# Mutating a nanobody against an archaeal KH domain protein

A protein surface that mixes charged, greasy and aromatic side chains sets a binder conflicting tasks. Covering the hydrophobic patches is rewarding, but each nearby charge or backbone amide that loses its water needs a new partner, and the binder's loops have to reach all of these without strain. That was the problem posed by the target here, a KH type-2 domain-containing protein from a Candidatus Woesearchaeota archaeon.

Target sequence, possibly one domain of the full protein: MVITLDNNSLRIMSFFKDKTGVTPSNIIINKTSYIFTVSKKDIQKAIGKNAQNIKFLQQKFKKNIIIFELGDDIETTISNFIFPVKLNSILKKGSTLSVLLSNPEDRVKLIRSPAKNTRNLKDVINHYYYNIRNIKLL

Starting binder, a 115-residue nanobody: EVQLVESGGGLVQAGESLRLSCAASGSTDDILRMGWYRQPPGKQREGVAAITSNGYITYAESVKGRFAISKANAKNTVYLQMNSLRPEDTAVYYCKVGLITTSYWGQGTQVTVSS

Co-folded model of the target and the binder:
């Protein structure tokens, strides 16, 4: 099987590696954001001191930059993506995941964040997992 | 509940190949990730390869280019093709499946690679 990767995606991942020293395992591109999947051991190096690498990449690409680790199950993937916002629980009903946060006031952070928001979370989940079409914050 | 049945382990010489399989049964509709871990003698369990329900694949750096993970969706079965085996690949190999909030482990199958 031949994996078909967009030449643009490969170029962006190569630039990411050149600037951060971290090889991302994947990228998701949408209108507002570049979402990089990296290993847990590499996340801090990729972000940089005081988020300097994220800031540089955002200015270079004119996109929001997200860096996260894919988990062994979907609850862990969501928890990794929304960090430092803390997950309480999730429930799948049909194709919708309902997400309950440990602190209800953090809901505003996920709604109003330019990067780690529910729209980008939905794109991540839809990219890696089938049978999940929508994310609902409770 | 999900039950996992692993097979395909054994004793081989360096440079040879093995194919592991892991069949999942039971409440399998919400399996969203399947993968392989291994525990070398005297070491901690480590990830080897995984595949998500949309077909995204990850590998440990030490096995890239030598191992290939695949799945047969109709059978809820994940495979690990292990080529160019080395003595350091000697380990108990575990299948793991991830659902929404829980995951299940197989019983493990021994792979031994002699030089």
């Amino acid at each position: 099987m031949v994996i078909t990767l967009d030449n643009n995606s490969l170029r962006i991942m190569s630039f990411f590696k050149d600037k951060t020293g971290v090889t991302p395992s994947n990228i998701i591109i949408n209108k507002t954001s570049y979402i990089f999947t990296v290993s847990k051991k590499d996340i801090q190096k990729a972000i940089g001191k005081n988020a300097q690498n994220i800031k540089f990449l955002q200015q270079k690409f004119k996109k929001n930059i997200i860096i996260f680790e894919l988990g062994d199950d979907i609850e862990t993937t969501i928890s990794n993506f929304i960090f430092p916002v803390k997950l309480n629980s999730i429930l799948k009903k049909g194709s919708t995941l309902s997400v309950l946060l440990s602190n209800p006031e953090d809901r505003v952070k996920l709604i109003r964040s330019p990067a780690k928001n529910t729209r980008n979370l939905k794109d991540v989940i839809n990219h890696y997992y089938y049978n999940i079409r929508n994310i609902k914050l409770l | 509940e999900v039950q996992l049945v692993e097979s395909g382990g054994g004793l081989v010489q360096a440079g040879e190949s093995l194919r592991l399989s892991c069949a999942a049964s039971g409440s399998t509709d919400d399996i969203l990730r399947m993968g392989w871990y291994r525990q070398p003698p005297g070491k901690q369990r480590e990830g080897v390869a995984a595949i998500t329900s949309n077909g995204y694949i990850t590998y440990a750096e030490s096995v890239k280019g030598r191992f290939a993970i695949s799945k047969a969706n109709a059978k809820n079965t994940v495979y690990l093709q292990m080529n160019s085996l080395r003595p350091e690949d000697t380990a108990v190999y575990y299948c793991k499946v991830g659902l929404i909030t829980t995951s299940y482990w197989g019983q493990g199958t021994q792979v031994t690679v002699s030089s």

Residues are numbered sequentially along each chain, with no antibody numbering scheme. Every structure and outcome below came from a model's prediction, and none was measured in a laboratory. Each variant was built on the best design so far, the current lead, and compared with it. At the outset the model could not place the nanobody on the target with confidence.

## T52->F

The first mutation, T52->F, put an aromatic ring in place of a small polar side chain in the binder's CDR2. With the starting pose uncertain, T52 had no contacts that could be trusted.

The variant came out behind in the prediction. It had no reliable pose either, so there were no contacts to explain the loss.

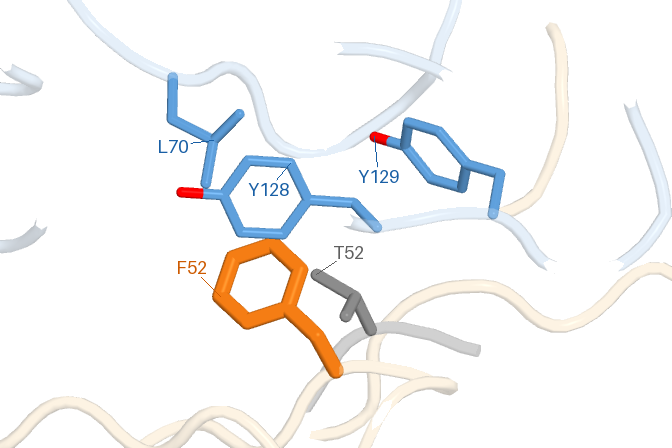
T52->F near target L70, Y128 and Y129, with the old side chain gray, the new one orange and target residues blue, as in all the close-ups. Throughout, dashed lines are the polar contacts of just the one model drawn; the text counts only contacts that most of the models share.

## T52->N

At the same unplaced binder position, T52->N kept the polarity but exchanged a branched alcohol for an amide.

This too was a predicted loss, and the pose stayed uncertain. Threonine had fared better than both a ring and an amide, for reasons the model did not reveal.

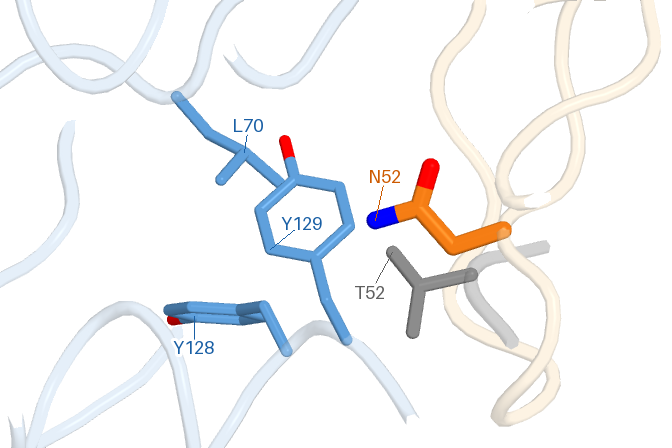
T52->N with target L70, Y128 and Y129.

## R33->F

In the binder's CDR1, R33->F traded a long, positively charged side chain for a neutral ring. The arginine had no established partner at this stage.

By the model, the variant was less likely to bind. No dependable pose emerged, leaving it unclear whether the missing charge or the new shape was responsible.

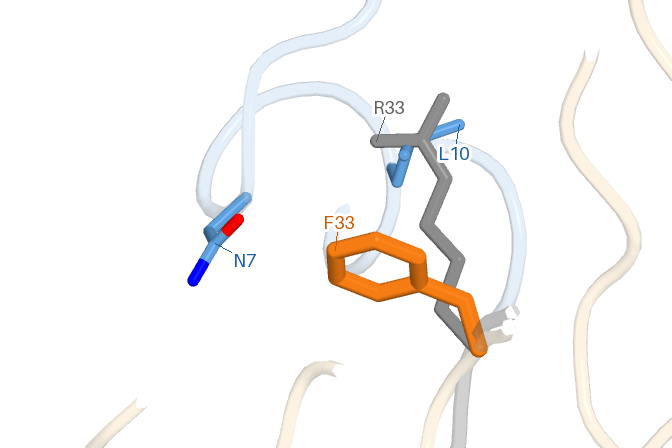
R33->F with target N7 and L10, the old binder laid onto the new pose.

## S53->F

The mutation S53->F greatly enlarged a CDR2 residue whose contacts were still undefined, and took away its hydroxyl.

It was expected to hurt. The nanobody still did not settle on the target, so the extra hydrophobic surface had found no convincing use.

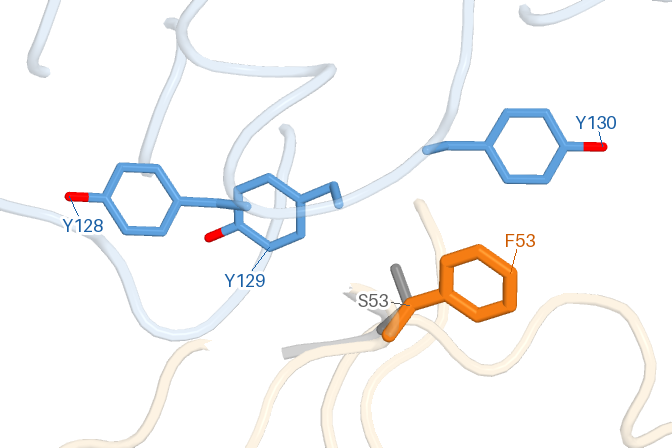
S53->F with target Y128, Y129 and Y130.

## D30->S

With D30->S, the binder's CDR1 gave up a negative charge for a small neutral side chain. No target residue could yet be assigned to the aspartate.

The prediction put this variant behind the starting design. Its placement was also unreliable, and the loss could not be traced to a particular interaction.

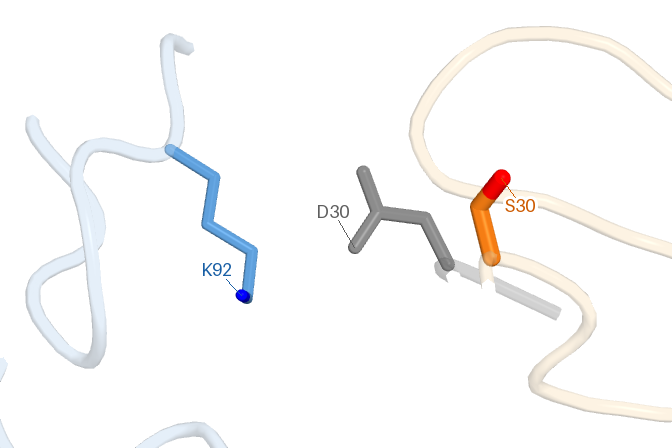
D30->S with target K92.

## L32->E

Two residues along, L32->E replaced a hydrophobic side chain, also without known contacts, with a carboxylate.

The change was predicted to be damaging, and the pose remained unresolved. A charge is costly to bury where a leucine might have packed, though that was only a possible explanation.

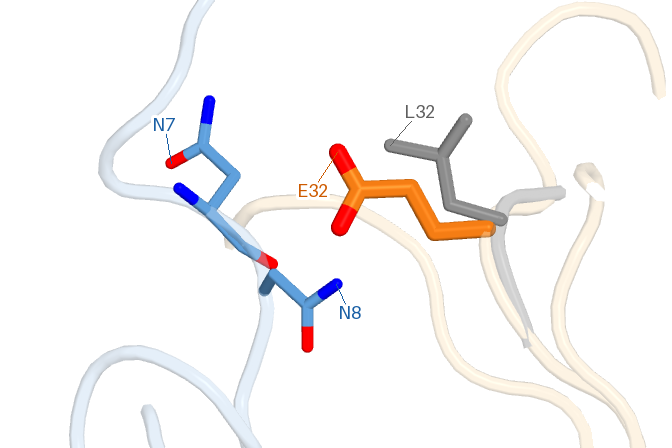
L32->E with target N7 and N8, the old binder laid onto the new pose.

## N54->P

Back in CDR2, N54->P removed a side-chain amide and the backbone NH while restricting the loop's geometry. The partners of N54, if any, were unknown.

The result was a predicted loss, again with no trustworthy pose to account for it. The starting sequence remained the current lead.

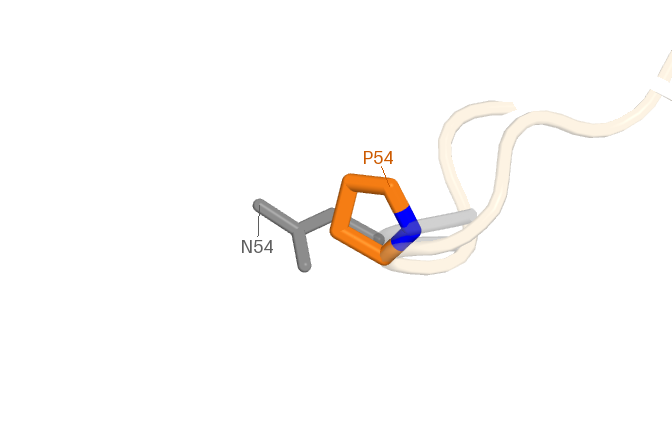
N54->P, the old binder laid onto the new pose, with no target residue close enough to be drawn.

## L99->G

In the binder's CDR3, L99->G removed a side chain altogether. The leucine had no defined contacts in the starting design.

The predicted gain was large, and this variant became the current lead. The nanobody now had a confident pose, in which G99 made a backbone-to-backbone hydrogen bond with target I74. Glycine can adopt conformations that are difficult for other residues and lets a main chain approach a surface closely. Either property could have allowed a pairing that leucine had obstructed.

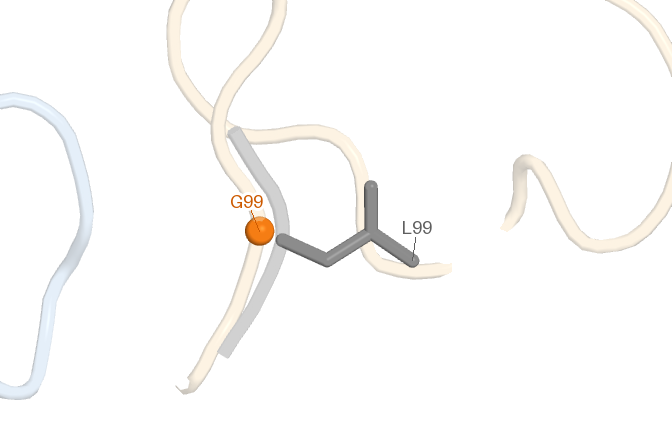
L99->G, with no target residue close enough to be drawn.

## S53->N

On the new lead, S53->N lengthened a polar CDR2 side chain. The serine had rested against target Y130 and hydrogen-bonded to its backbone.

The mutation was predicted to be tolerated, with no real change, and the lead kept its serine. N53 preserved both interactions with Y130 and added packing on target Y129, while binder N54 lost its hydrogen bond to the Y129 backbone. The added and lost contacts may simply have balanced.

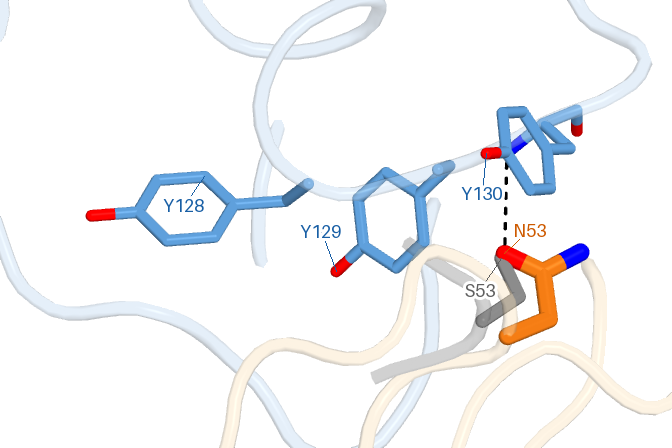
S53->N with target Y128, Y129 and Y130.

## L32->F

The mutation L32->F made this CDR1 position larger and aromatic while keeping it hydrophobic. In the current lead, the leucine lay against target I74 and Y129.

The variant came out far ahead in the prediction and took over as lead. F32 retained those neighbors and also reached target K92, Y130 and I132, while binder N54 gained a hydrogen bond to the Y130 backbone. The broad ring probably filled this largely hydrophobic patch better than leucine had. Such a preference would also fit the earlier loss with glutamate.

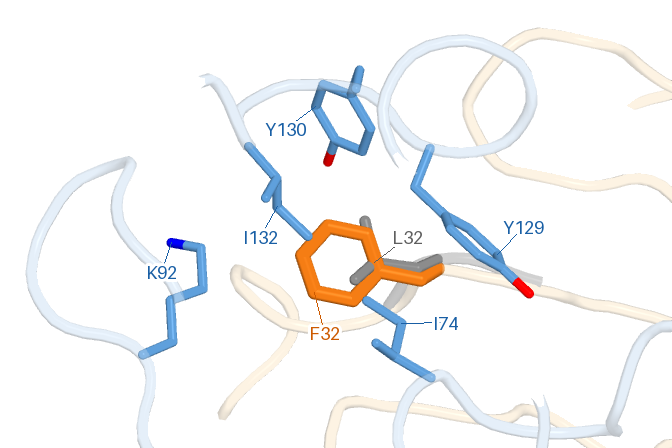
L32->F with target I74, K92, Y129, Y130 and I132.

## R33->N

Next door, R33->N substituted a short neutral amide for arginine. Binder R33 had packed against target D72, formed a salt bridge with it and hydrogen-bonded to the backbone of target G71.

By the model, this variant was much less likely to bind, and it was set aside. N33 still touched D72, but the salt bridge and the bond to G71 were gone. Binder F32 also lost contact with K92 and I132, and binder S53 moved its hydrogen bond from the backbone of Y130 to that of Y129. Arginine's combination of reach and positive charge seemed important beside this acidic loop, and neither asparagine nor the earlier phenylalanine could supply it.

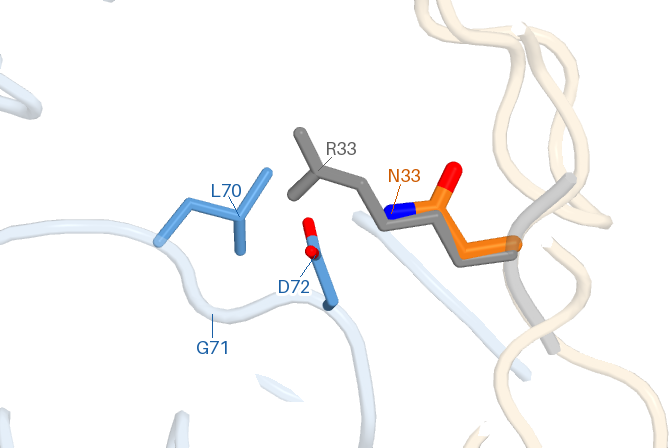
R33->N with target L70, G71 and D72.

## S53->L

The mutation S53->L introduced a branched hydrocarbon where the binder's serine had packed on target Y130 and bonded to its backbone.

It was expected to hurt, so serine stayed. L53 packed on Y129 instead. Toward the target's N terminus, binder G55 gained a backbone hydrogen bond with I3, and binder I57 touched V2. Against that, binder D30 lost its salt bridge with K92, F32 lost I132, and N54 lost its bond to the Y129 backbone. Leucine may have displaced CDR2 and disturbed the neighboring contacts. Serine and asparagine had both suited position 53, whereas the bulkier, nonpolar leucine and phenylalanine had not.

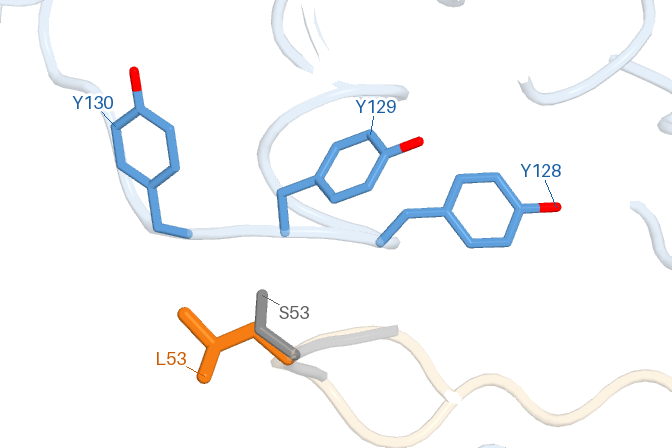
S53->L with target Y128, Y129 and Y130.

## Y56->F

Further along CDR2, Y56->F removed only a hydroxyl. The binder's tyrosine had packed on target S25, N26, L70 and Y128, with hydrogen bonds to the side chain and backbone of S25.

The mutation was predicted to be advantageous and was carried forward. F56 gave up the hydrogen bonds, kept the packing and also touched target I3. The ring therefore seemed to be the useful part of this residue. A hydroxyl must shed water to bond at an interface and may earn little overall, although the contacts did not firmly explain the gain.

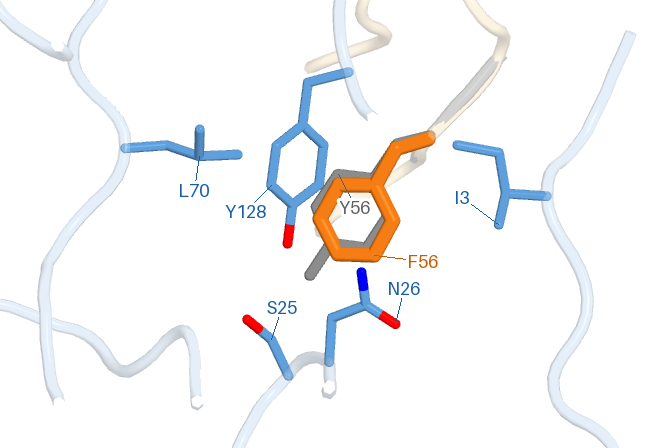
Y56->F with target I3, S25, N26, L70 and Y128.

## T101->S and S103->I

This variant carried two CDR3 mutations, T101->S and S103->I. Binder T101 had packed on target E75 and I90, and binder S103 had hydrogen-bonded to target D73.

Together they gave a predicted gain, and both entered the current lead. S101 touched only E75, while I103 packed against D72 and D73 without the hydrogen bond. Binder F32 shifted its contacts from K92 and I132 to L70 and D72, D29 gained a backbone hydrogen bond to Y129, and T52 lost its packing on Y129. The nanobody may have seated itself more snugly on the acidic loop. Neither mutation was tried alone, so the credit could not be divided.

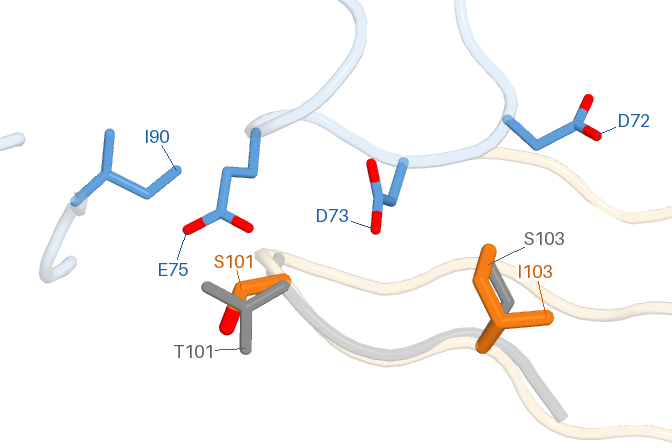
T101->S and S103->I with target D72, D73, E75 and I90.

## F56->Y

The mutation F56->Y restored the hydroxyl in this new background, where the binder's phenylalanine lay against target S25, N26, L70 and Y128.

The two designs came out about level in the prediction, and the lead retained F56. Y56 kept the same packing, added I3 and hydrogen-bonded to S25. Phenylalanine's earlier advantage thus appeared to depend on context. In neither comparison had the tyrosine's hydrogen bonding brought a net benefit.

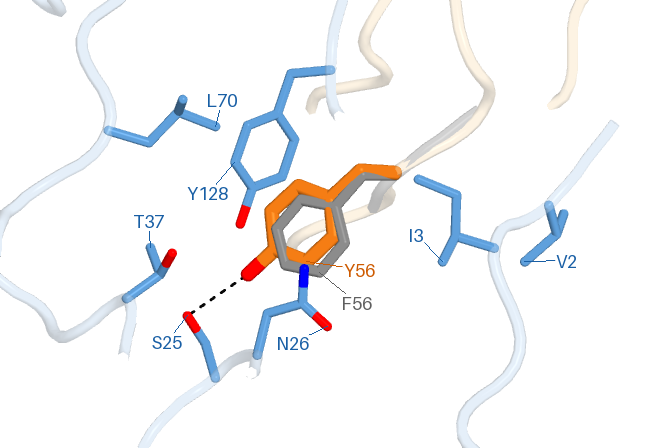
F56->Y with target V2, I3, S25, N26, T37, L70 and Y128.

## G98->P

In CDR3, G98->P replaced the most flexible residue with the most constrained. Binder G98 had only grazed target D72 and D73.

The predicted loss was large, and the mutation was not kept. The model could no longer place the nanobody confidently. Proline probably distorted or crowded the stretch of main chain that paired with target I74, suggesting that a residue with little direct contact could still govern the fit.

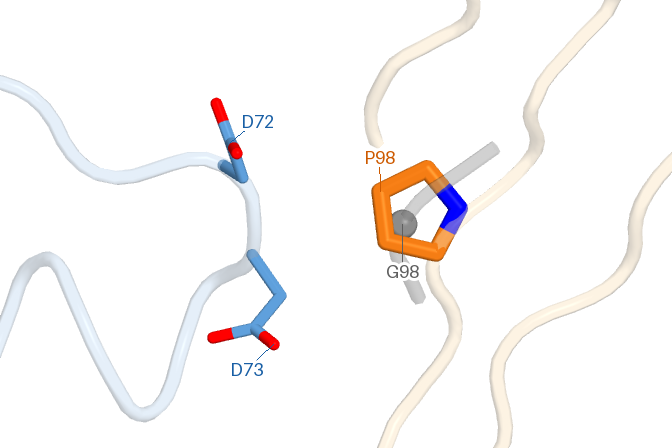
G98->P with target D72 and D73.

## The final design and what the target favored

The best design combined L32->F, Y56->F, L99->G, T101->S and S103->I. It came out far ahead of the start in the prediction and had a confidently modelled interface.

Final sequence: EVQLVESGGGLVQAGESLRLSCAASGSTDDIFRMGWYRQPPGKQREGVAAITSNGFITYAESVKGRFAISKANAKNTVYLQMNSLRPEDTAVYYCKVGGISTIYWGQGTQVTVSS

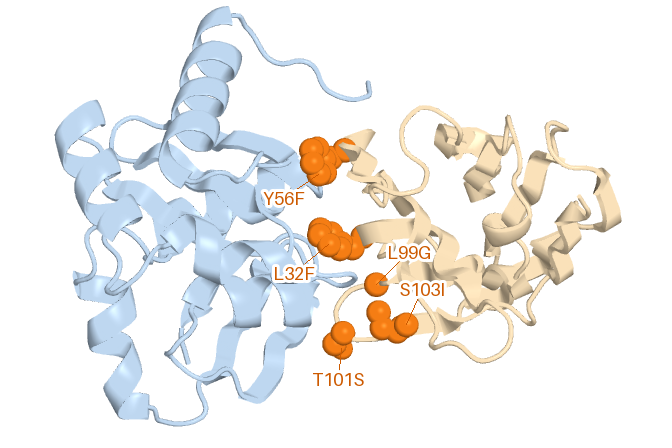
The whole final complex, with the target pale blue, the binder pale orange and side chains that differ from the start shown as orange spheres.

The predictions favored a CDR3 able to bring its main chain close to the target. Binder G99 and I100 made backbone hydrogen bonds with target I74, and I100 also bonded to E75 and packed on I90 and K92. Glycine was preferred to leucine at 99 and to proline at 98, while S101 and I103 were supported only as a pair.

Target D72 was the center of the polar interactions, forming salt bridges with binder R33 and K96 and a hydrogen bond with framework Y37. Of these, only position 33 was varied, and it favored the long, positive arginine. Nearby, binder D30 paired with target K92, which may explain why serine was a poorer choice there.

Aromatic rings suited binder position 32, against target L70, I74, Y128 and Y129, and position 56, against S25, N26, L70 and Y128, where the hydroxyl was dispensable. Along target N126 to Y130, the predictions favored compact polar residues: T52 and N54 bonded to the exposed backbone, and position 53 accepted serine or asparagine. They argued against bulky hydrophobic side chains at 52 or 53, an acid at 32, loss of the arginine at 33, and proline at 54 or 98, although several of those warnings rested on variants with no reliable pose.